Client: The target is a DUF3368 domain-containing protein from Microcystis.

Target sequence: MIVVSDTSPINYLLLINQIDLLPRLFQQIIVPDVVRDEMVDPSAPLVLQQWIANPPPWFTVQTVSVVDETLDALDPGEQAAISLAQTLPADLLIIDERLGHHDSPSSDAHFWHPGFHGVA

Starting binder: MKDEFRVEPTVLEEKEDTGVILARVIDKKTNKLHAEVMFVYIFEGEEVEVGGSLLILPKLVNLSDPEDRKKVRAGYEVAFEEVKKIIEERKKQ

A model of the two together, with the target as the first chain:
């Protein structure tokens, strides 16, 4: 089974100490080189930078040589992940639910209060 | 609109303040898997943060097609409504 991921899935699972779900559900996770570059960037969350410095054996980086130009509206990591999944081809693609939202801040959280109605 | 999908949720993990739910989204017409959504959530007092809504998409989904993106979003919304019920029920415990 070939599974490609974007940056955000890995970031979220690391922040809540659930990164081990990935090897439990999938044998290998492949990310594009663009996604790896996002993780090592000094502006990335520190937990992500520290994790990528010593990646586990189930995590692999692959160069994307064919980019789907119809995806120019997506952020570069999403574009690269989708392009890589098309090229392999991958059996699964893991991405953030914010499909096509390239101006989003780094806040992906949804808050609600179970006792309060009408709060998004 | 969202009538095309049904959702089969599975609780994958429950820890002190966190949980993970995998929602399988099924196309009612074909009875085939449309997508899976992994919801990662955290209790913060009276509030719940859903921070890792992850789409797990099979290779037949074409994200370059706007119609496929609309279906993925519709399936996600149906899954989220079902998962909210599960999280709220856990909160009462």
């Amino acid at each position: 089974m070939i599974v490609v991921s974007d940056t955000s899935p890995i970031n979220y699972l690391l922040l809540i100490n659930q990164i081990d779900l990935l090897p439990r559900l999938f044998q290998q996770i492949i990310v594009p080189d663009v996604v790896r570059d996002e993780m090592v960037d000094p502006s990335a969350p520190l937990v992500l930078q520290q994790w990528i410095a010593n990646p586990p054996p189930w995590f692999t980086v692959q160069t994307v040589s064919v980019v789907d130009e119809t995806l120019d509206a997506l952020d570069p990591g999403e574009q690269a992940a989708i392009s890589l999944a098309q090229t392999l081809p991958a059996d699964l693609l893991i991405i953030d639910e914010r499909l096509g939202h390239h101006d989003s801040p780094s806040s992906d959280a949804h808050f609600w209060h179970p006792g309060f109605h009408g709060v998004a | 609109m969202k009538d095309e999908f049904r959702v089969e949720p599975t609780v994958l993990e429950e820890k002190e303040d966190t949980g993970v739910i995998l929602a399988r989204v099924i196309d009612k017409k074909t009875n085939k898997l449309h997508a899976e959504v992994m919801f990662v959530y955290i209790f913060e007092g009276e509030e719940v943060e859903v921070g890792g809504s992850l789409l797990i998409l099979p290779k037949l989904v074409n994200l370059s097609d706007p119609e496929d993106r609309k279906k993925v979003r519709a399936g996600y919304e149906v899954a989220f409504e079902e998962v909210k019920k599960i999280i709220e029920e856990r909160k009462k415990q």

Consultant: Every structure and outcome here is computed, with no experimental confirmation.

Client: In the model, does changing binder Ile42 to Val and Glu47 to Asp tighten or loosen the complex? These strand residues rest on target Ile16 and His113, respectively.

Consultant: Neither; the modelled complex is about as tight, so the starting design remains the parent, the best so far. Asp47 hydrogen-bonds to target His113, while the shorter Val42 loses its contact, perhaps an even trade.

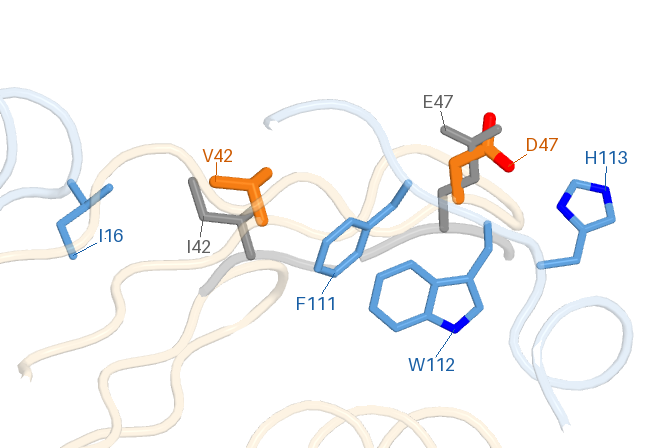
Ile42 to Val and Glu47 to Asp, with old side chains gray, new ones orange, and target residues including Ile16 and His113 blue. In every panel, a dashed line is a polar contact in that particular model; some don't hold up in repeat predictions, and the text doesn't count them.

Client: Does Ile87 to Leu improve or spoil binding? This helix residue lies against target Trp112.

Consultant: It improves predicted binding and becomes the parent. Leu87 has no lasting contact, but binder Val40 and Gly52 now reach target Tyr12, so the benefit may be indirect.

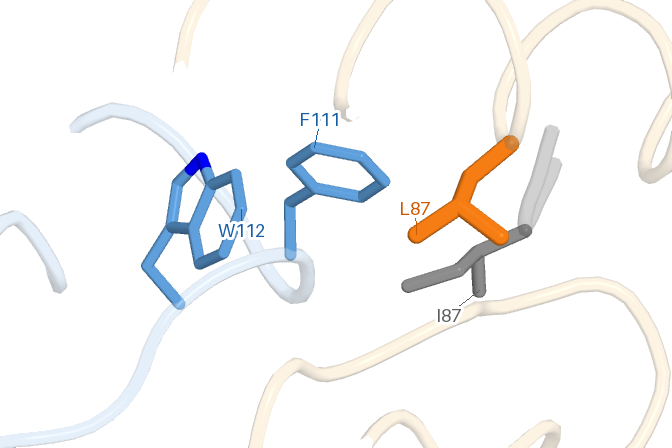
Ile87 to Leu, near target Phe111 and Trp112.

Client: True or false: Leu55 to Glu with Arg69 to Ala boosts affinity. Strand residue Leu55 pairs backbones with target Ile95 and packs against it and Glu97; helix residue Arg69 has no stable partner.

Consultant: False; predicted affinity falls sharply. The binder shifts, and Glu55 only grazes target Leu93 and Ile94. Charge beside these hydrophobic residues is the likely problem, though the two replacements are not separated.

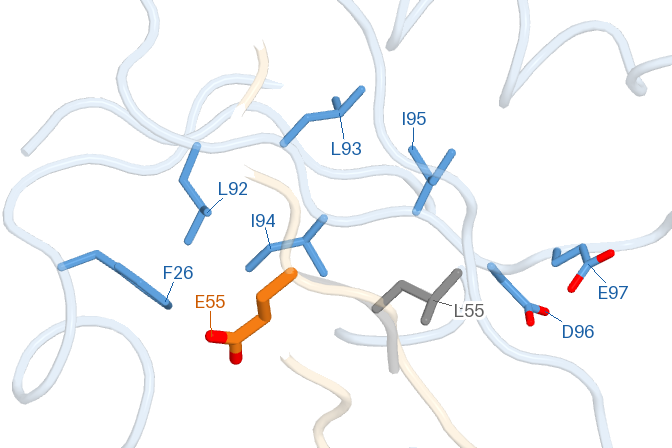
Leu55 to Glu, along target Leu92 through Glu97.

Client: Does the Lys84 to Glu variant bind less well than the parent? The lysine reaches from the helix to target Trp112.

Consultant: No, about as well in the prediction. The pose moves and Glu84 makes no regular contact, suggesting the lysine's packing adds little.

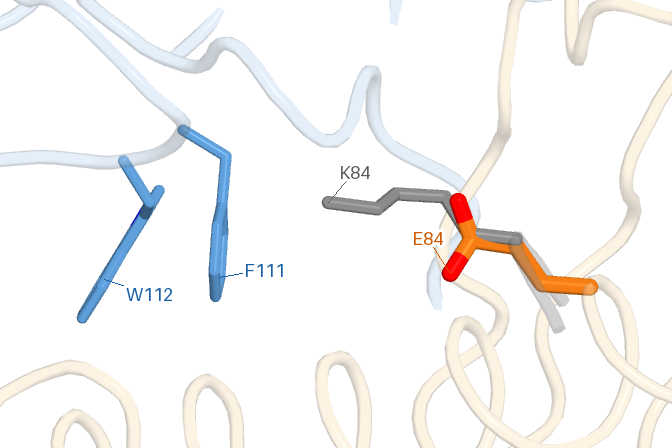
Lys84 to Glu, near target Phe111 and Trp112.

Client: With Glu47 to Gly, would the binder hold on more firmly? In this parent, the glutamate has no steady partner.

Consultant: No, the predicted hold is much the same. Despite a shifted pose, Gly47 also stays free, so this side chain seems dispensable.

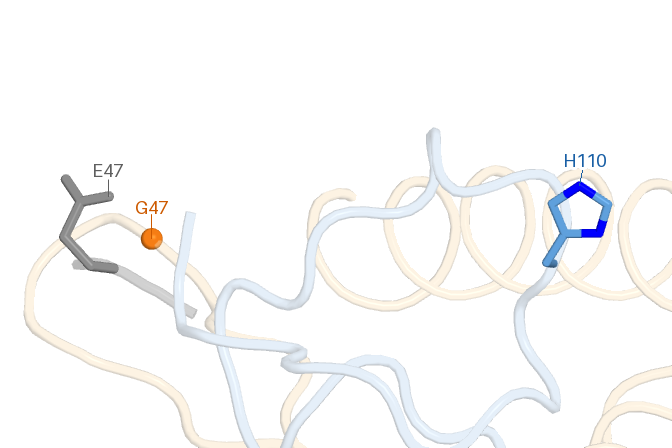
Glu47 to Gly, with target His110.

Client: Does Leu55 to Thr, at the contact with target Ile95 and Glu97, tighten or loosen the complex?

Consultant: It loosens the modelled complex. Thr55 keeps the backbone hydrogen bond but loses the packing, and binder Ser53 unpairs from target Glu97. Threonine suits strands, yet is probably too small or polar here.

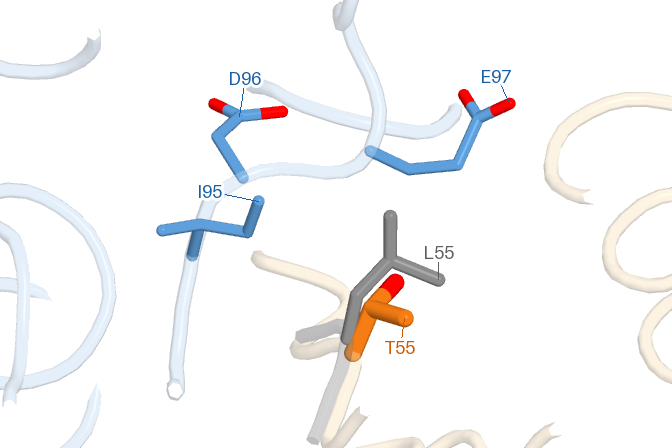
Leu55 to Thr, beside target Ile95, Asp96 and Glu97.

Client: At that same contact, does Leu55 to Gln improve or spoil binding?

Consultant: It spoils predicted binding. Gln55 merely skims target Leu93 through Asp96, and the displaced binder loses salt bridges to target Arg24 and Asp91. With glutamate, threonine and glutamine all falling short, hydrophobicity seems to matter.

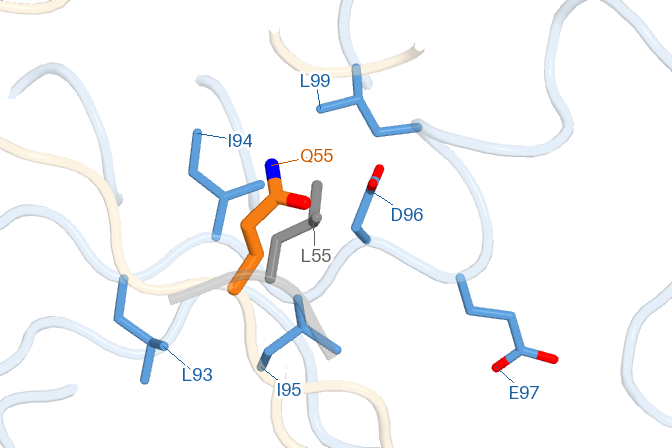
Leu55 to Gln, along target Leu93 through Glu97.

Client: True or false: Leu54 to Lys raises affinity. This strand leucine sits against target Pro9, Tyr12 and Leu13.

Consultant: False; computed affinity drops. Lys54 keeps target Pro9 and forms a salt bridge with target Asp96, but the pose shifts and binder Leu55 and Leu57 stop packing against target Ile95. The charge pair apparently cannot repay the lost hydrophobic contact.

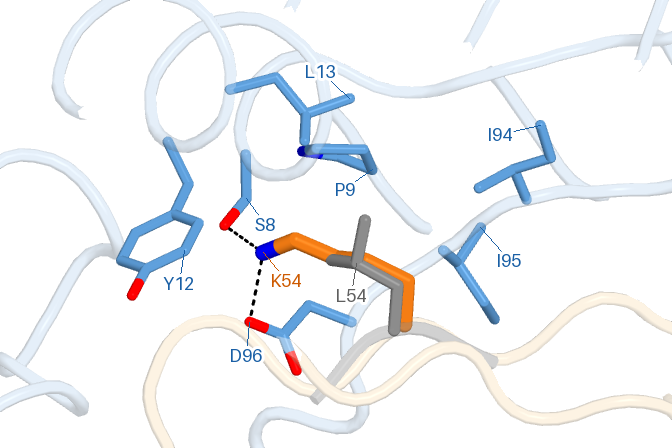
Leu54 to Lys, among target Pro9, Tyr12, Leu13 and Asp96.

Client: Does the variant with Glu49 to Asp and Ile56 to Gln bind less well? On the same strand, Glu49 brushes target His110, while Ile56 nestles among target Phe26, Leu92 and Ile94.

Consultant: No, it is predicted to bind about as well. The binder resettles, with Asp49 against target Trp112 and Gln56 pairing backbones with target Leu93. These and other new contacts may offset the lost packing.

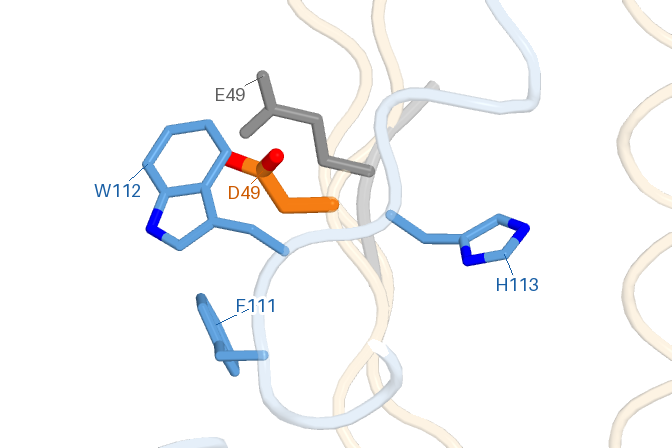
Glu49 to Asp near target Trp112, with the old binder laid onto the new pose.

Client: Would Arg73 to Lys give a firmer hold? This helix arginine hydrogen-bonds to target His101.

Consultant: No, the modelled hold is similar. In a shifted pose, Lys73 leans on that histidine instead, so the hydrogen bond appears replaceable.

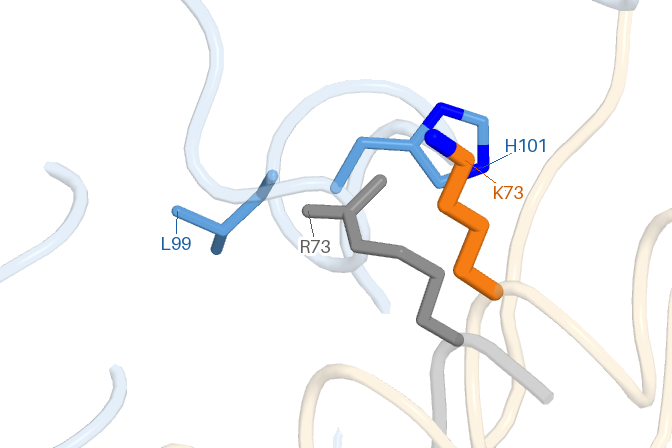
Arg73 to Lys, near target Leu99 and His101.

Client: Does Asn62 to Arg tighten or loosen the complex? This loop residue just reaches target Gln86.

Consultant: It loosens the predicted complex. Arg62 finds no stable partner, the pose moves, and binder Ser64 loses its hydrogen bond to target Gln86. The larger, charged residue may unsettle the loop.

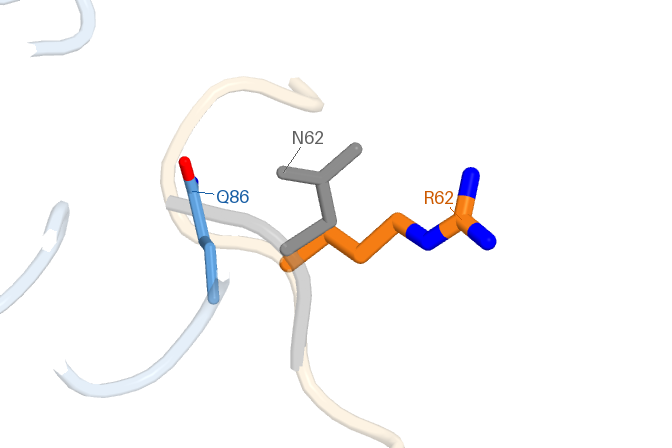
Asn62 to Arg, near target Gln86.

Client: Does Leu12 to Phe improve or spoil binding? The leucine, on the first strand, touches target Leu25.

Consultant: It improves modelled binding and is carried forward. Phe12 keeps the same partner, while binder Arg69 gains target Leu99 and binder Arg73 bonds to the backbone of target Glu97. The larger ring may help by repositioning the binder.

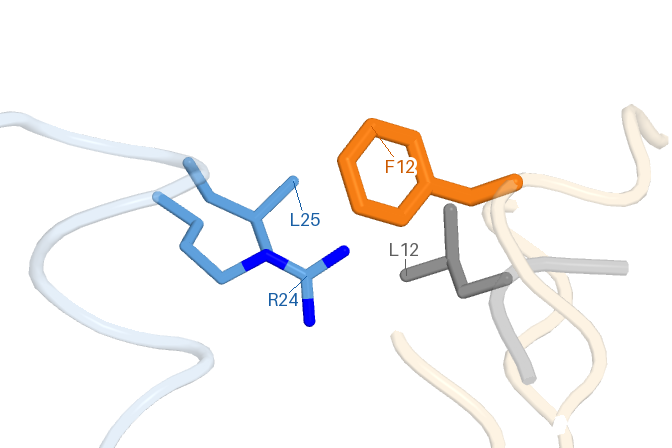
Leu12 to Phe, beside target Arg24 and Leu25.

Client: True or false: Ile56 to Glu boosts affinity. The isoleucine still sits among target Phe26, Leu92 and Ile94.

Consultant: False; predicted affinity plunges, and no reliable pose emerges from which to read contacts. Since glutamine is tolerated here in a paired replacement, the likely trouble is negative charge in a hydrophobic patch.

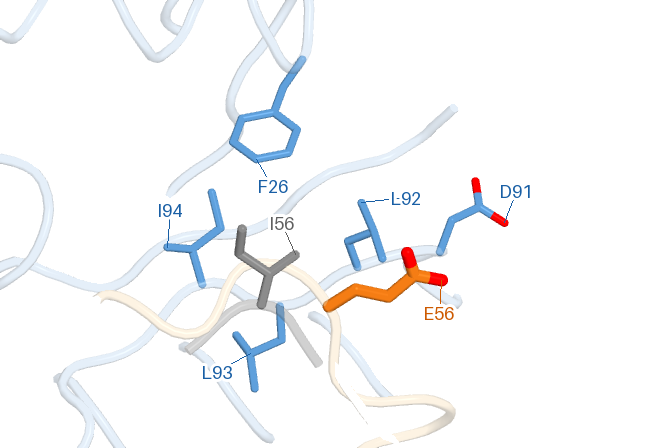
Ile56 to Glu, laid onto the parent's pose, near target Phe26, Leu92 and Ile94.

Client: Does the variant with Glu14 to Leu and Thr18 to Asn bind less well? Neither strand residue consistently meets the target.

Consultant: No, it binds better in the model and becomes the parent. Leu14 packs against target Gln18 and Leu21, while binder Asn18 touches target Ile16 and hydrogen-bonds to target Gln18. Either could explain the gain, which comes although the shifted binder loses contacts with target Arg24 and Leu25.

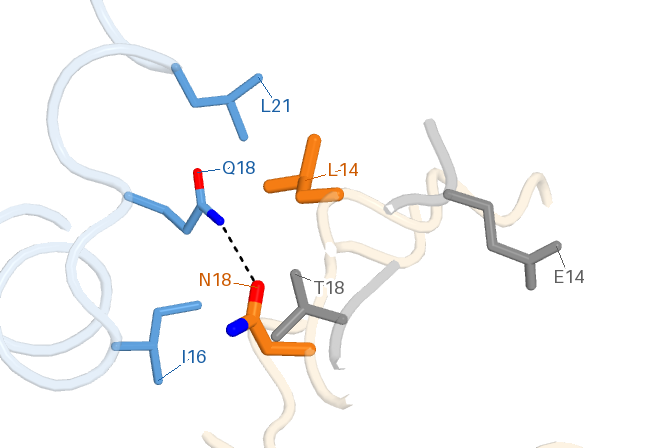
Glu14 to Leu and Thr18 to Asn, by target Ile16, Gln18 and Leu21.

Client: Would Leu57 to Asn with Leu87 to Ile hold more firmly? Loop residue Leu57 grazes target Asp91 and Leu92; helix residue Leu87 has no regular contact.

Consultant: Yes, the predicted hold is firmer, and both are kept. Asn57 grazes the same pair, the restored Ile87 meets target Phe116, binder Leu55 gains target Phe26, and binder Lys59 forms a salt bridge with target Asp91. Neither replacement can be credited alone.

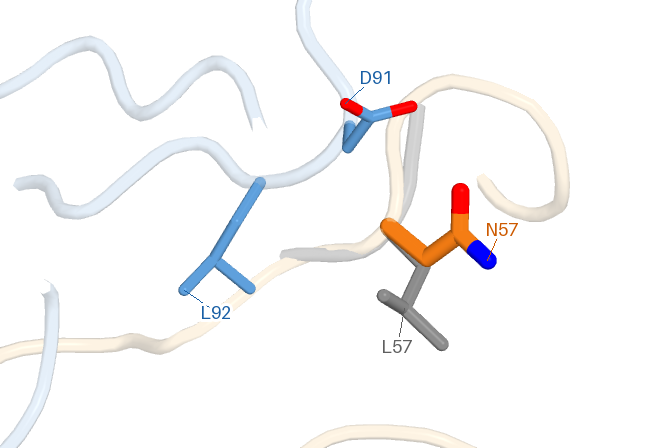
Leu57 to Asn, beside target Asp91 and Leu92.

Client: Does Leu63 to Tyr tighten or loosen the complex? This loop leucine rests on target Ile82.

Consultant: It loosens the modelled complex, although Tyr63 keeps that contact and adds target Ile95. Binder Arg73 loses its bond to the backbone of target Glu97, so the bulky ring may disturb the surrounding fit.

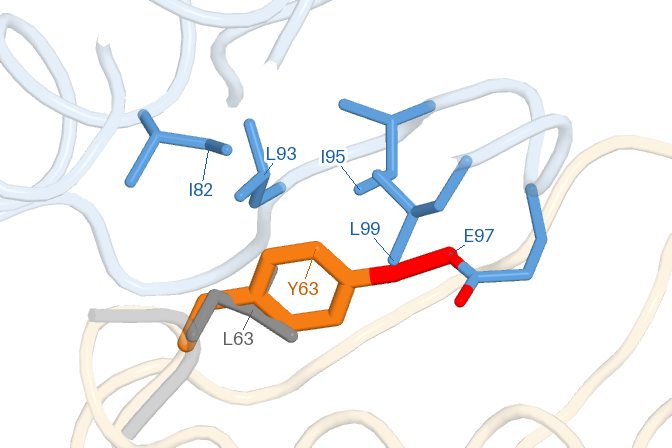
Leu63 to Tyr, near target Ile82, Ile95 and Glu97.

Client: Does Gly52 to Tyr improve or spoil binding? This strand glycine lightly touches target Tyr12 and Glu97.

Consultant: It spoils predicted binding. Tyr52 reaches target Arg98, but the binder moves, its Met38 leaving target Pro9 and its Ser53 losing a hydrogen bond to target Ser8. There is probably little room for a ring.

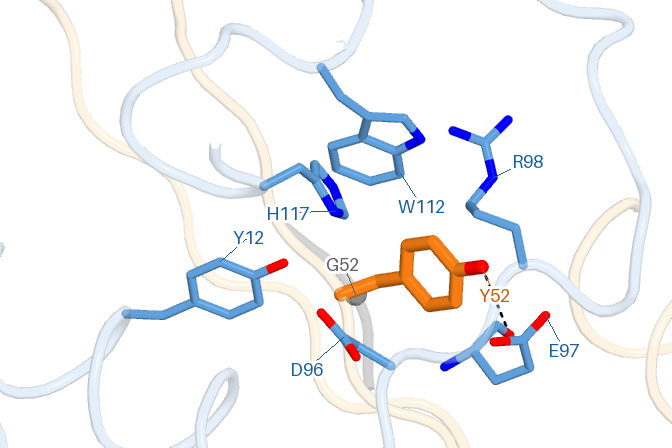
Gly52 to Tyr, among target Tyr12, Glu97 and Arg98.

Client: True or false: Phe80 to Gln raises affinity. This helix residue lies against target His113 and Phe116.

Consultant: False; computed affinity stays about level. Gln80 loses both contacts, but gains elsewhere, including a salt bridge from binder Glu13 to target Arg24, may compensate.

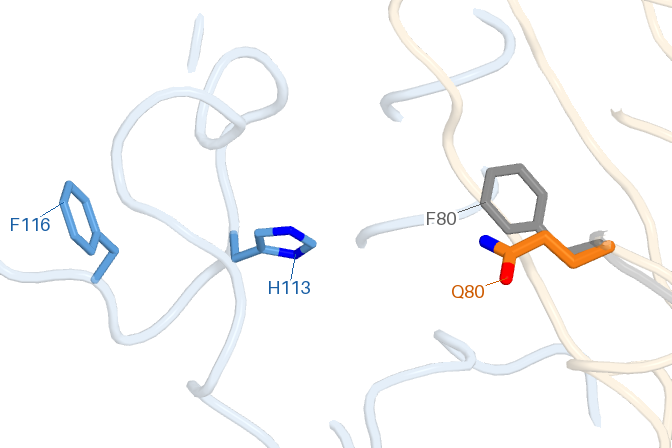
Phe80 to Gln, near target His113 and Phe116.

Client: Does the Tyr76 to Phe variant bind less well? This helix tyrosine leans on target Glu97 and hydrogen-bonds to target His113.

Consultant: No, about as well in the prediction, so the parent stands. Phe76 keeps the packing without the hydrogen bond, suggesting the hydroxyl contributes little.

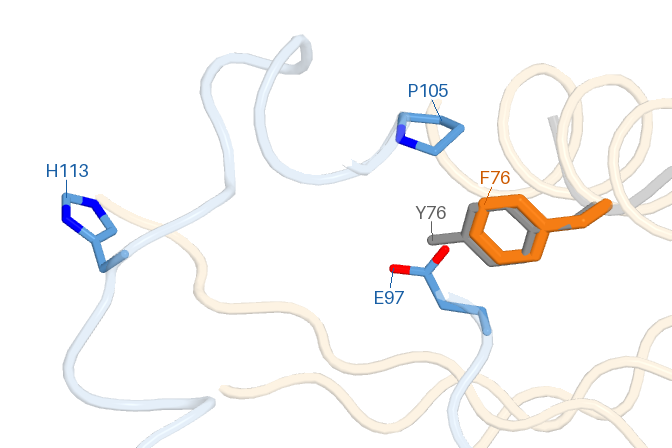
Tyr76 to Phe, near target Glu97 and His113.

Client: Which design is best overall?

Consultant: The one carrying Leu12 to Phe, Glu14 to Leu, Thr18 to Asn and Leu57 to Asn, with position 87 back at isoleucine. It is predicted to bind far better than the start, with a confidently modelled interface.

Final binder: MKDEFRVEPTVFELKEDNGVILARVIDKKTNKLHAEVMFVYIFEGEEVEVGGSLLINPKLVNLSDPEDRKKVRAGYEVAFEEVKKIIEERKKQ

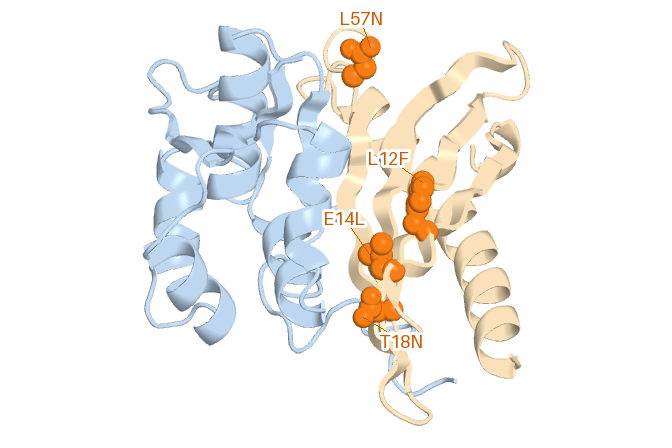
The final complex, with the target pale blue, the binder pale orange, and side chains that differ from the start as orange spheres.

Client: What does this target want from a binder?

Consultant: The predictions favor a strand that pairs with the target's own and covers the neighboring hydrophobic surface. In the final model, binder Leu54 and Ile56 make backbone hydrogen bonds with target Ile95 and Leu93, and binder Leu55 packs against target Phe26 and Ile94. This pairing has slid by one residue from the start, so binder positions 54 to 56 are best treated as one hydrophobic stretch.

Around it, the models favor nonpolar side chains at binder positions 20, 40 and 42, facing target Leu13, Ile16 and Leu21. They also favor binder Phe12, Leu14 together with a hydrogen-bonding Asn18, and Asn57 together with Ile87. Binder positions 47, 73, 76, 80 and 84 tolerate the replacements tried.

The predictions argue against lysine at 54, polar residues at 55, glutamate at 56, arginine at 62, and tyrosine at 52 or 63, where glycine and leucine respectively fare better. An added contact can still lower predicted affinity if it costs existing packing or hydrogen bonds.